Interviewer: The target is a HEAT repeat domain-containing protein from Poribacteria bacterium.

Target sequence: MDPEIGSRIRELCDQNTVTRRRAVASLRHFGSTARRAVSALIDAMRDEDEQVRIGAAVALVSIDEGVAQIAMPRLMEGSGSRDAGLRTAAKAALRRLRA

Starting minibinder: SQEELERELESDDPEIRRRARAEMARRNMRFIGDYARSREEERRRTGQDTEEEREEDERAVRALRRFVGDWAASA

Modelled complex:
């Protein structure tokens, strides 16, 4: 496994919320090469932090389209977020699932 | 229909929302089964049907089922 991806997966469990947010964002950019992160990202959809929860769902769409339908509830939550960046990302991901 | 289900998930009527979440959860559990089978086929196709890859896919399936179950129960 790519050591960089392994580090990001460990950071998803970090006590620091900002660290978890950065890990989710980083994993999204790896795309399908980060398949080893799928189970950790699914767990991150249960994170107490909205950016981590919604970001994990968005990352899953980019990494493994086979699992992406399961992320639908978090993407729907994100499309109603007060955070404009989360709304935009969640809506784009939903469009991919509905296409 | 999927569109109707998604609208019902955001209904003002709590009973409609509860039924929609239950239906979505049932569909998602079936989808997880399909995902598990698809992963098995892919591992075999690419020659990556190792114990390590099998265990990672099983972790993903368990995490998915936990997520769907928790989401459905939170209504």
């Amino acid at each position: 496994m790519d050591p960089e991806i392994g580090s990001r997966i460990r950071e998803l469990c970090d006590q620091n919320t900002v660290t978890r947010r950065r890990a989710v964002a980083s994993l999204r950019h790896f795309g399908s090469t980060a398949r080893r992160a799928v189970s950790a990202l699914i767990d991150a959809m249960r994170d107490e932090d909205e950016q981590v929860r919604i970001g994990a769902a968005v990352a899953l769409v980019s990494i493994d389209e086979g699992v992406a339908q399961i992320a639908m509830p978090r993407l729907m939550e994100g499309s109603g977020s007060r955070d404009a960046g989360l709304r935009t990302a969640a809506k784009a991901a939903l469009r991919r699932l509905r296409a | 229909s999927q569109e109707e289900l998604e609208r019902e998930l955001e209904s003002d009527d709590p009973e409609i929302r509860r039924r929609a979440r239950a239906e979505m959860a049932r569909r998602n559990m079936r989808f997880i089964g399909d995902y598990a089978r698809s992963r098995e086929e892919e591992r075999r196709r690419t020659g990556q049907d190792t114990e390590e890859e099998r265990e990672e896919d099983e972790r993903a399936v368990r995490a998915l089922r936990r997520f769907v179950g928790d989401w459905a129960a939170s209504a």

Designer: All the structures and binding outcomes we discuss are computed rather than measured.

Interviewer: The first round puts A63V+L64I into the binder's third helix. What happens?

Designer: Binder A63 rests against target I42, and binder L64 against target I42, V67 and I70. The pair is predicted to impair binding severely, so the starting design remains the running best. V63 adds target S39 and I64 keeps leucine's partners, while binder F67 gains target I42 and binder I32 loses target I70. Both new side chains branch at the beta carbon, next to the backbone, which may fit poorly in this helix.

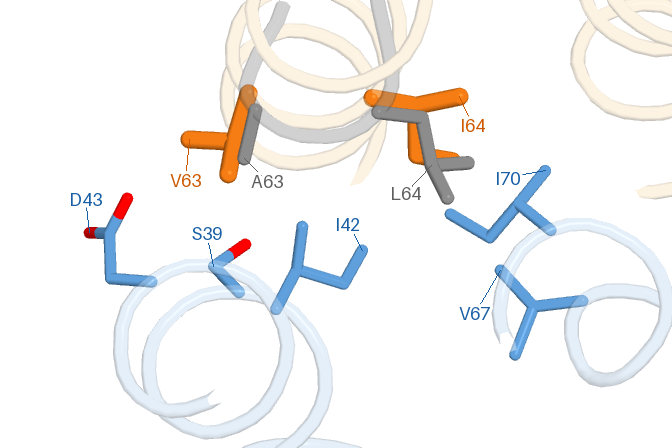
Binder mutations A63V+L64I, with old side chains in gray, new ones in orange, and target S39, I42, D43, V67 and I70 in blue. In every panel, a dashed line is a polar contact in that particular model; the description keeps to bonds found in a majority of the models.

Interviewer: What about A63W+D70K, on the same helix?

Designer: Binder A63 touches target I42, and binder D70 forms a salt bridge with target R46. Computed binding goes down sharply. The variant cannot be placed reliably on the target, so its contacts are unknown. Tryptophan may be too bulky, and lysine may repel the arginine, but I cannot separate those possibilities.

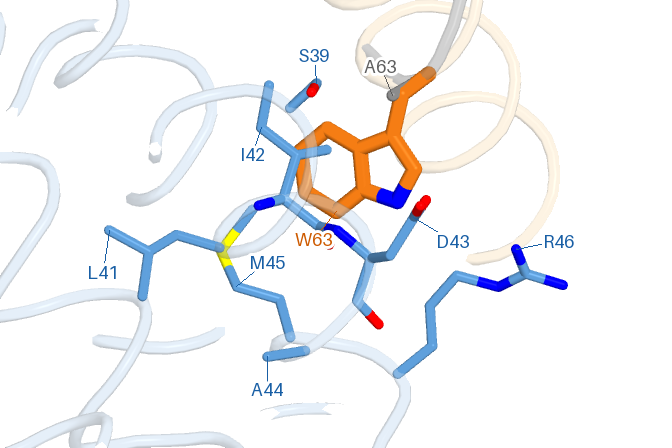
Binder A63W, with the variant laid onto the earlier design's pose, near target S39, I42, D43 and R46.

Interviewer: And L64I alone?

Designer: This replaces the leucine lying against target I42, V67 and I70, and it underperforms in silico. Isoleucine meets the same residues, but contacts shift elsewhere. Binder L9, I32 and R66 lose their packing against target M76, I70 and R46, respectively, while binder Y35 and E56 gain hydrogen bonds to target R35 and the S39 backbone. Moving the same bulk closer to the helix may disturb how the binder sits.

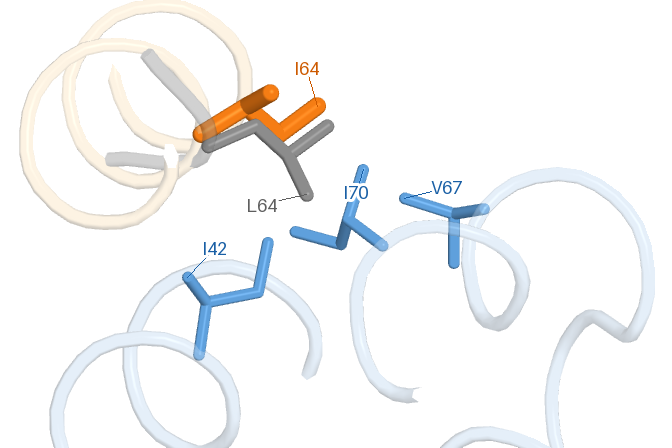
Binder L64I beside target I42, V67 and I70.

Interviewer: How does E10L fare in the first helix?

Designer: Binder E10 lies against target M76, and with leucine there, predicted binding is unchanged. L10 touches the same methionine. Glutamate's carbon stem may already supply what that contact needs, and the mutation is not kept.

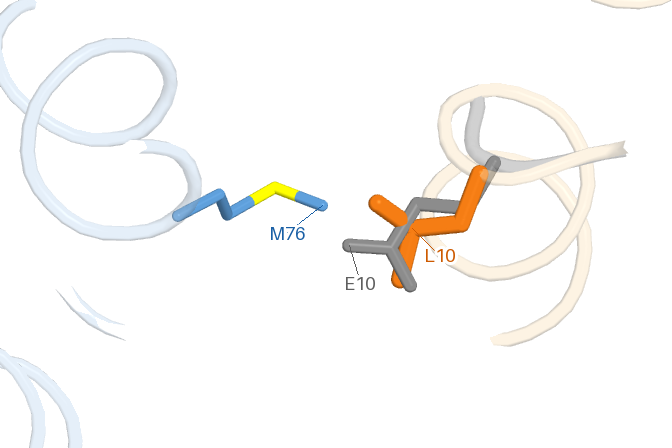
Binder E10L beside target M76.

Interviewer: What does E6Q+R39F do?

Designer: Binder E6, in the first helix, touches target M72 and M76 and forms a salt bridge with target R98. Binder R39, in the second, sits near the similarly charged target R35. The combination is predicted to be strongly deleterious. Q6 keeps M76, loses M72 and has a hydrogen bond to R98 in place of the bridge, while F39 leans on R35. Losing the charge pair may outweigh any relief from repulsion, though either mutation could be responsible.

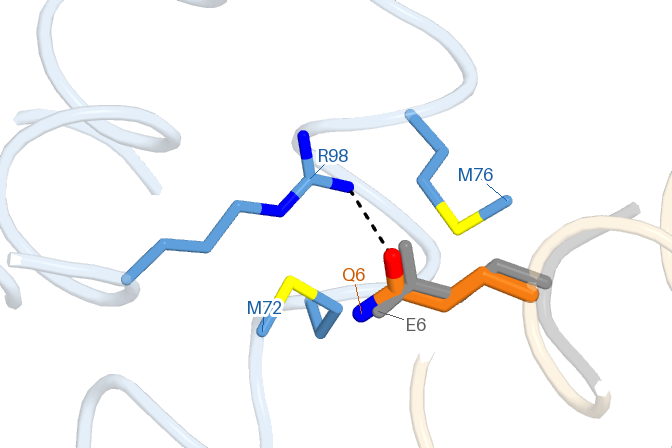
Binder E6Q with target M72, M76 and R98.

Interviewer: Take Y35W+E56A, in the second and third helices.

Designer: Binder Y35 hydrogen-bonds to target D64 and lies across target D64, G66 and V67. Binder E56 contacts target R36 and hydrogen-bonds to target S39. Predicted binding is reduced. W35 retains the D64 bond but packs only against V67, and A56 just grazes R36, with no bond to S39. Thinner contact at either site could account for the drop.

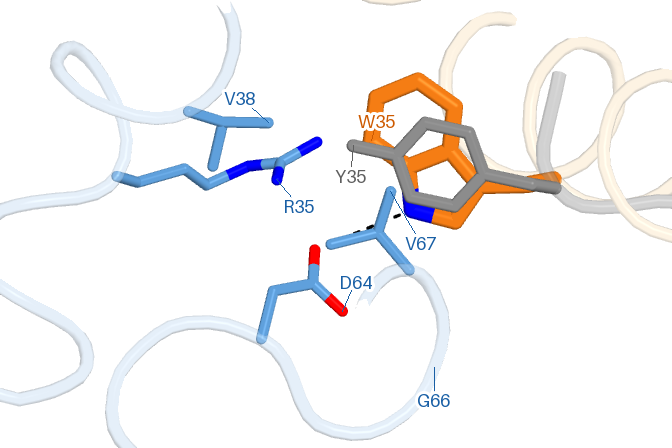
Binder Y35W among target R35, V38, D64, G66 and V67.

Interviewer: What happens with F67E?

Designer: Binder F67 reaches from the third helix to target M45, R46, I70 and R74. Computed binding goes down. E67 keeps M45 and makes a salt bridge with R74, but gives up R46 and I70. I infer that a charge pair cannot replace a ring covering hydrophobic side chains and the carbon stems of arginines.

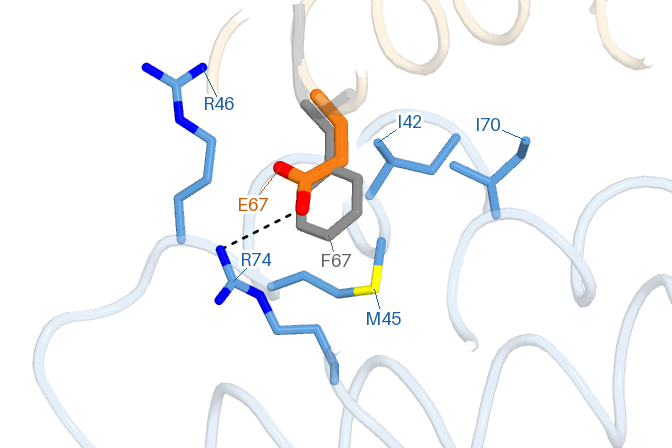
Binder F67E among target I42, M45, R46, I70 and R74.

Interviewer: And the round with E6P+R59T?

Designer: Binder E6 has its contacts with target M72, M76 and R98, whereas binder R59, in the third helix, only brushes target S39. This variant underperforms by a wide margin in silico. P6 retains just a faint contact with M76, T59 stays marginal, and binder E56 loses its hydrogen bond to S39. Proline removes the salt bridge and may distort the first helix, making it the likelier cause, though it is not tested alone.

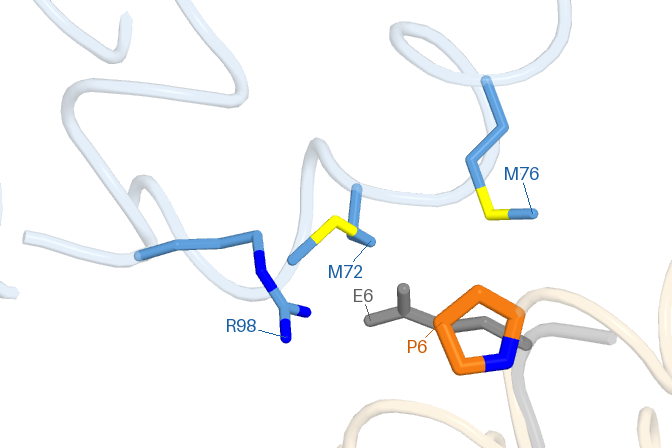
Binder E6P with target M72, M76 and R98.

Interviewer: How about R59V+D70Q?

Designer: Binder R59 hardly reaches target S39, while binder D70 pairs with target R46. Together the mutations are predicted to impair binding. V59 remains peripheral, Q70 lies against R46 with a hydrogen bond in place of the salt bridge, and binder E56 again loses its bond to S39. A neutral amide may be a weaker partner for arginine, but replacing R59 could also matter.

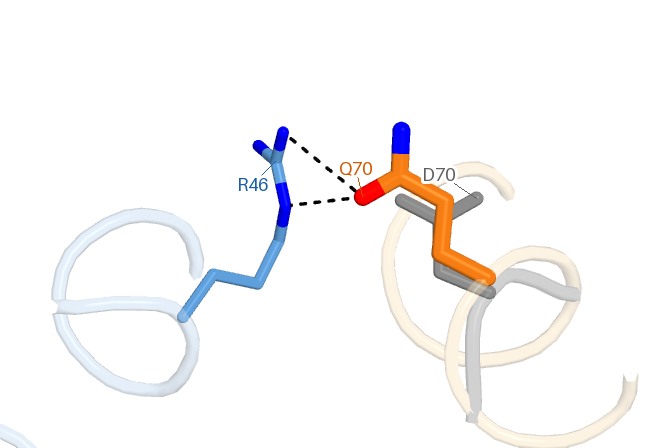
Binder D70Q beside target R46.

Interviewer: What comes of N28S, in the second helix?

Designer: Binder N28 touches target I70, and the mutation is predicted to be neutral. Serine scarcely reaches I70, while binder M24 picks up target M72 and binder Y35 gains a hydrogen bond to target R35. Either these changes balance or the original contact matters little. The starting design is still the running best.

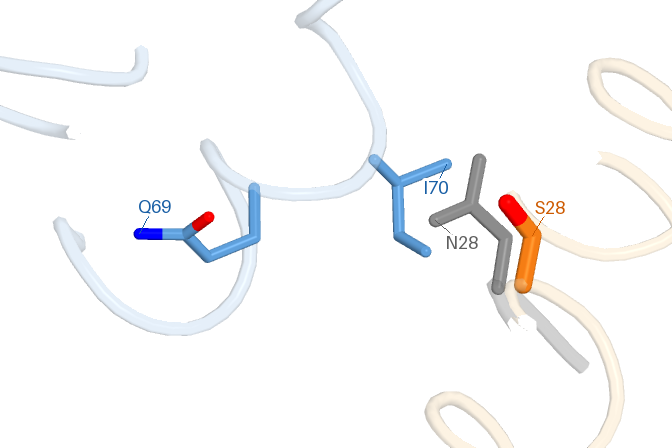
Binder N28S near target Q69 and I70.

Interviewer: What is the prediction for L64V?

Designer: Binder L64 contacts target I42, V67 and I70. With valine, computed binding holds about level, so leucine stays. V64 keeps only I70, binder A63 gains target S39, and binder I32 loses I70. Leucine's broader contact seems dispensable. Since isoleucine underperforms in silico, valine's smaller size may be offsetting a cost of beta branching.

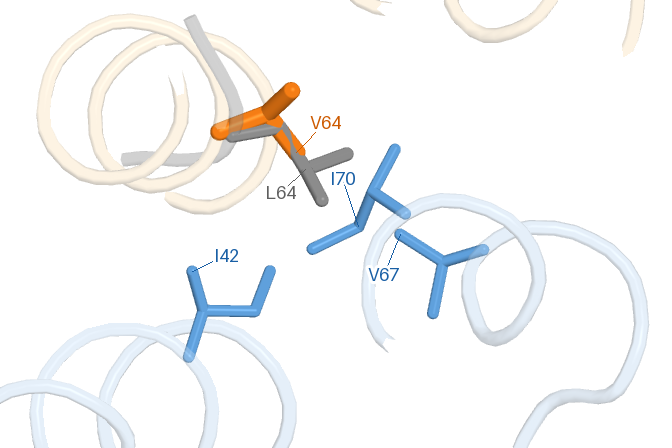
Binder L64V beside target I42, V67 and I70.

Interviewer: And A63H+R66D, both in the third helix?

Designer: Binder A63 touches target I42, and binder R66 lies against target R46 despite their shared charge. The pair is predicted to be deleterious. H63 contacts target S39, I42 and D43, hydrogen-bonding to D43 and the S39 backbone, while the backbone of D66 bonds to R46. These contacts look favorable and do not explain the result.

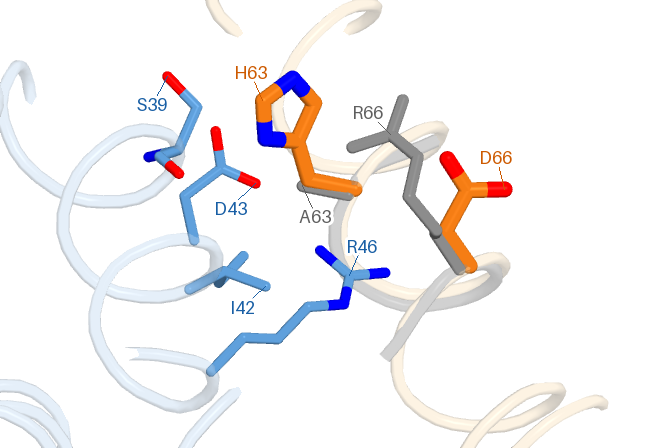
Binder A63H+R66D with target S39, I42, D43 and R46.

Interviewer: How does E6Y compare with the running best?

Designer: Binder E6 rests on target M72 and M76 and bridges to target R98. Predicted binding is reduced. Tyrosine hydrogen-bonds to target Q69 and touches M72 and R98, but the salt bridge and the M76 contact are gone. Every variant replacing this glutamate underperforms in silico, and this single mutation is the clearest hint that its charge is useful.

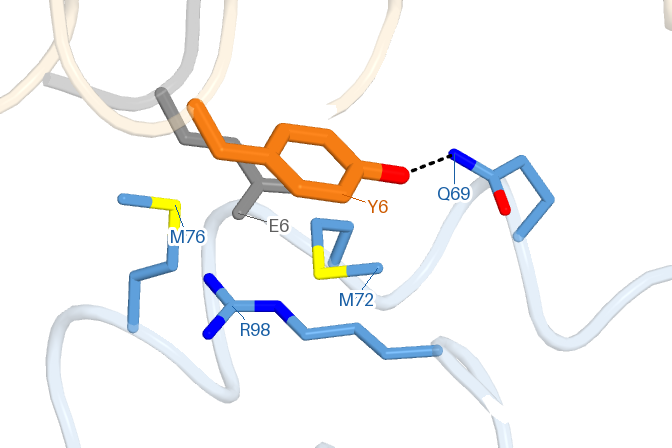
Binder E6Y among target Q69, M72, M76 and R98.

Interviewer: What about R39Y?

Designer: Binder R39 sits close to target R35, positive beside positive. Replacing it is predicted to impair binding. Y39 removes that apparent repulsion and hydrogen-bonds to target D64, so the contacts offer no explanation. Neighboring like charges in a model are not necessarily a defect.

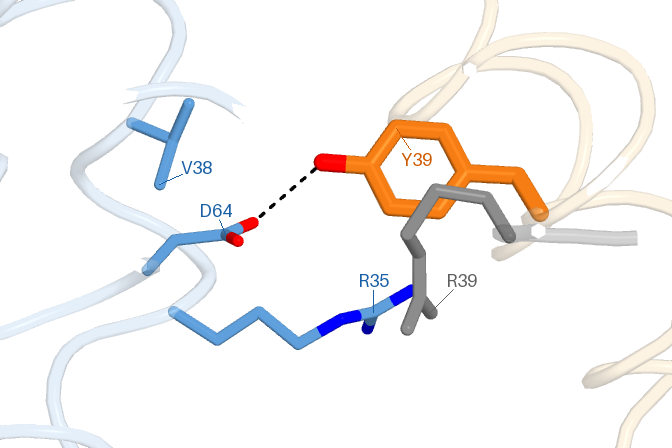
Binder R39Y near target R35, V38 and D64.

Interviewer: What does L64A do?

Designer: Binder L64 is the leucine facing target I42, V67 and I70. The alanine variant outperforms the starting design in silico and becomes the running best. A64 makes only glancing contact with I42 and I70, and binder A63 gains target S39. A small, helix-friendly residue may let the helix settle more comfortably on the target. That fits the series: isoleucine keeps the bulk and adds beta branching, valine is branched but smaller, and alanine avoids both burdens.

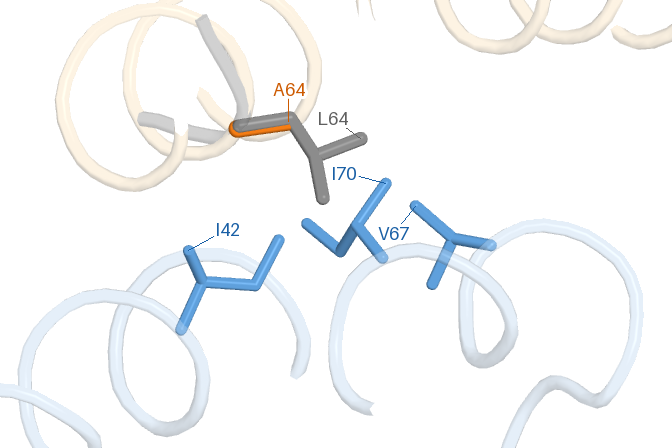
Binder L64A beside target I42, V67 and I70.

Interviewer: With L64A carried forward, how does F31R+E56I fare?

Designer: In this design, binder F31 in the second helix touches target G66, V67, Q69 and I70. Binder E56 contacts target R36 and hydrogen-bonds to target S39. Computed binding goes up, and both mutations join the running best. R31 touches only Q69, and I56 keeps R36 without the S39 bond. Elsewhere, binder E6, A60 and F67 gain target M72, V38 and I42, respectively. Better seating across the interface may outweigh the local losses, but neither mutation can be credited alone.

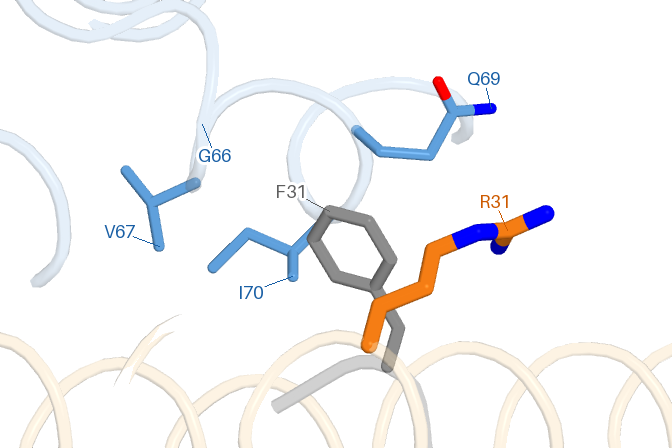
Binder F31R with target G66, V67, Q69 and I70.

Interviewer: What happens when R66Y is added?

Designer: Binder R66 now forms a salt bridge with target D43 while remaining near target R46. Predicted binding is essentially unchanged, and arginine stays. Y66 lies against R46 without the bridge, and binder I56 gains target R35. New packing and less repulsion may roughly repay the lost charge pair.

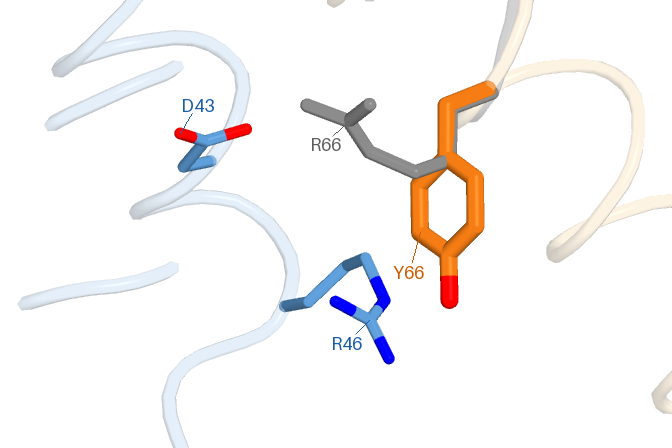
Binder R66Y beside target D43 and R46.

Interviewer: And E40A+I56L?

Designer: Binder E40, in the second helix, has no persistent contact with the target, and binder I56 touches target R36. The pair is predicted to be neutral and is not carried forward. A40 likewise finds no lasting partner, and L56 keeps R36, suggesting that either hydrophobic side chain can lie along that arginine.

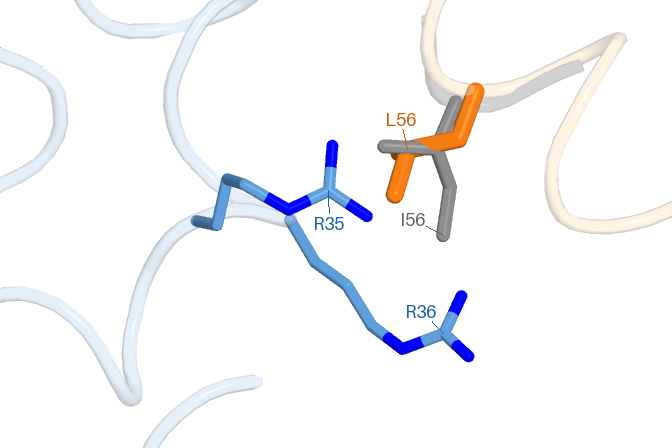
Binder I56L near target R35 and R36.

Interviewer: What is the outcome for Y35V?

Designer: Binder Y35 covers target D64, G66 and V67, with a hydrogen bond to D64. The valine variant underperforms in silico. V35 reaches only G66, although binder I56 gains target R35. As with tryptophan here, part of tyrosine's footprint disappears, and valine also loses the hydrogen bond, which probably contributes.

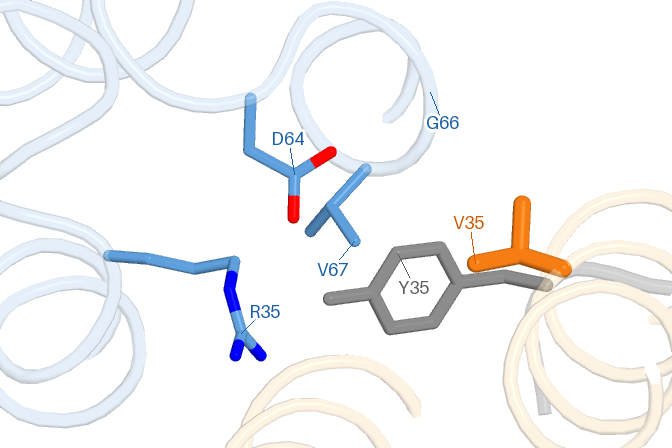
Binder Y35V among target R35, D64, G66 and V67.

Interviewer: Which design is best overall?

Designer: The one carrying F31R+E56I+L64A. Its predicted binding is greatly improved over the start, and its interface is modelled with confidence.

Final sequence: SQEELERELESDDPEIRRRARAEMARRNMRRIGDYARSREEERRRTGQDTEEEREIDERAVRAARRFVGDWAASA

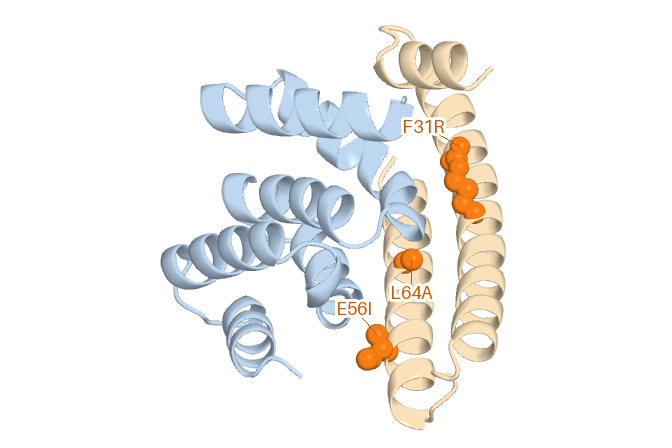
The whole final complex, with the target in pale blue, the binder in pale orange, and the side chains of F31R+E56I+L64A as orange spheres.

Interviewer: So what does this target want from a binder?

Designer: The predictions favor a third helix with small residues facing target I42 and a large hydrophobic ring one turn along. That means alanine at binder positions 63 and 64, and binder F67 spanning target I42, M45, R46, I70 and R74. In the second helix, they favor binder Y35 for its packing and its hydrogen bond to target D64. Binder R31 and I56 are favored as a pair, against target Q69 and R36, and leucine appears acceptable at 56.

Around these, acidic binder residues meet target arginines in the model: E6 with R98, D70 with R46, and E52, E53 and D57 with the R35 and R36 patch. Of those, only E6 is probed on its own.

The predictions argue against isoleucine at binder position 64, glutamate at 67, valine at 35, tyrosine at 39, and replacing E6. Enlarging binder A63 or removing the charge of binder D70 also looks unfavorable, though that evidence comes only from paired mutations. Extra contacts at one position are a poor guide here, since trimming a side chain can improve predicted binding.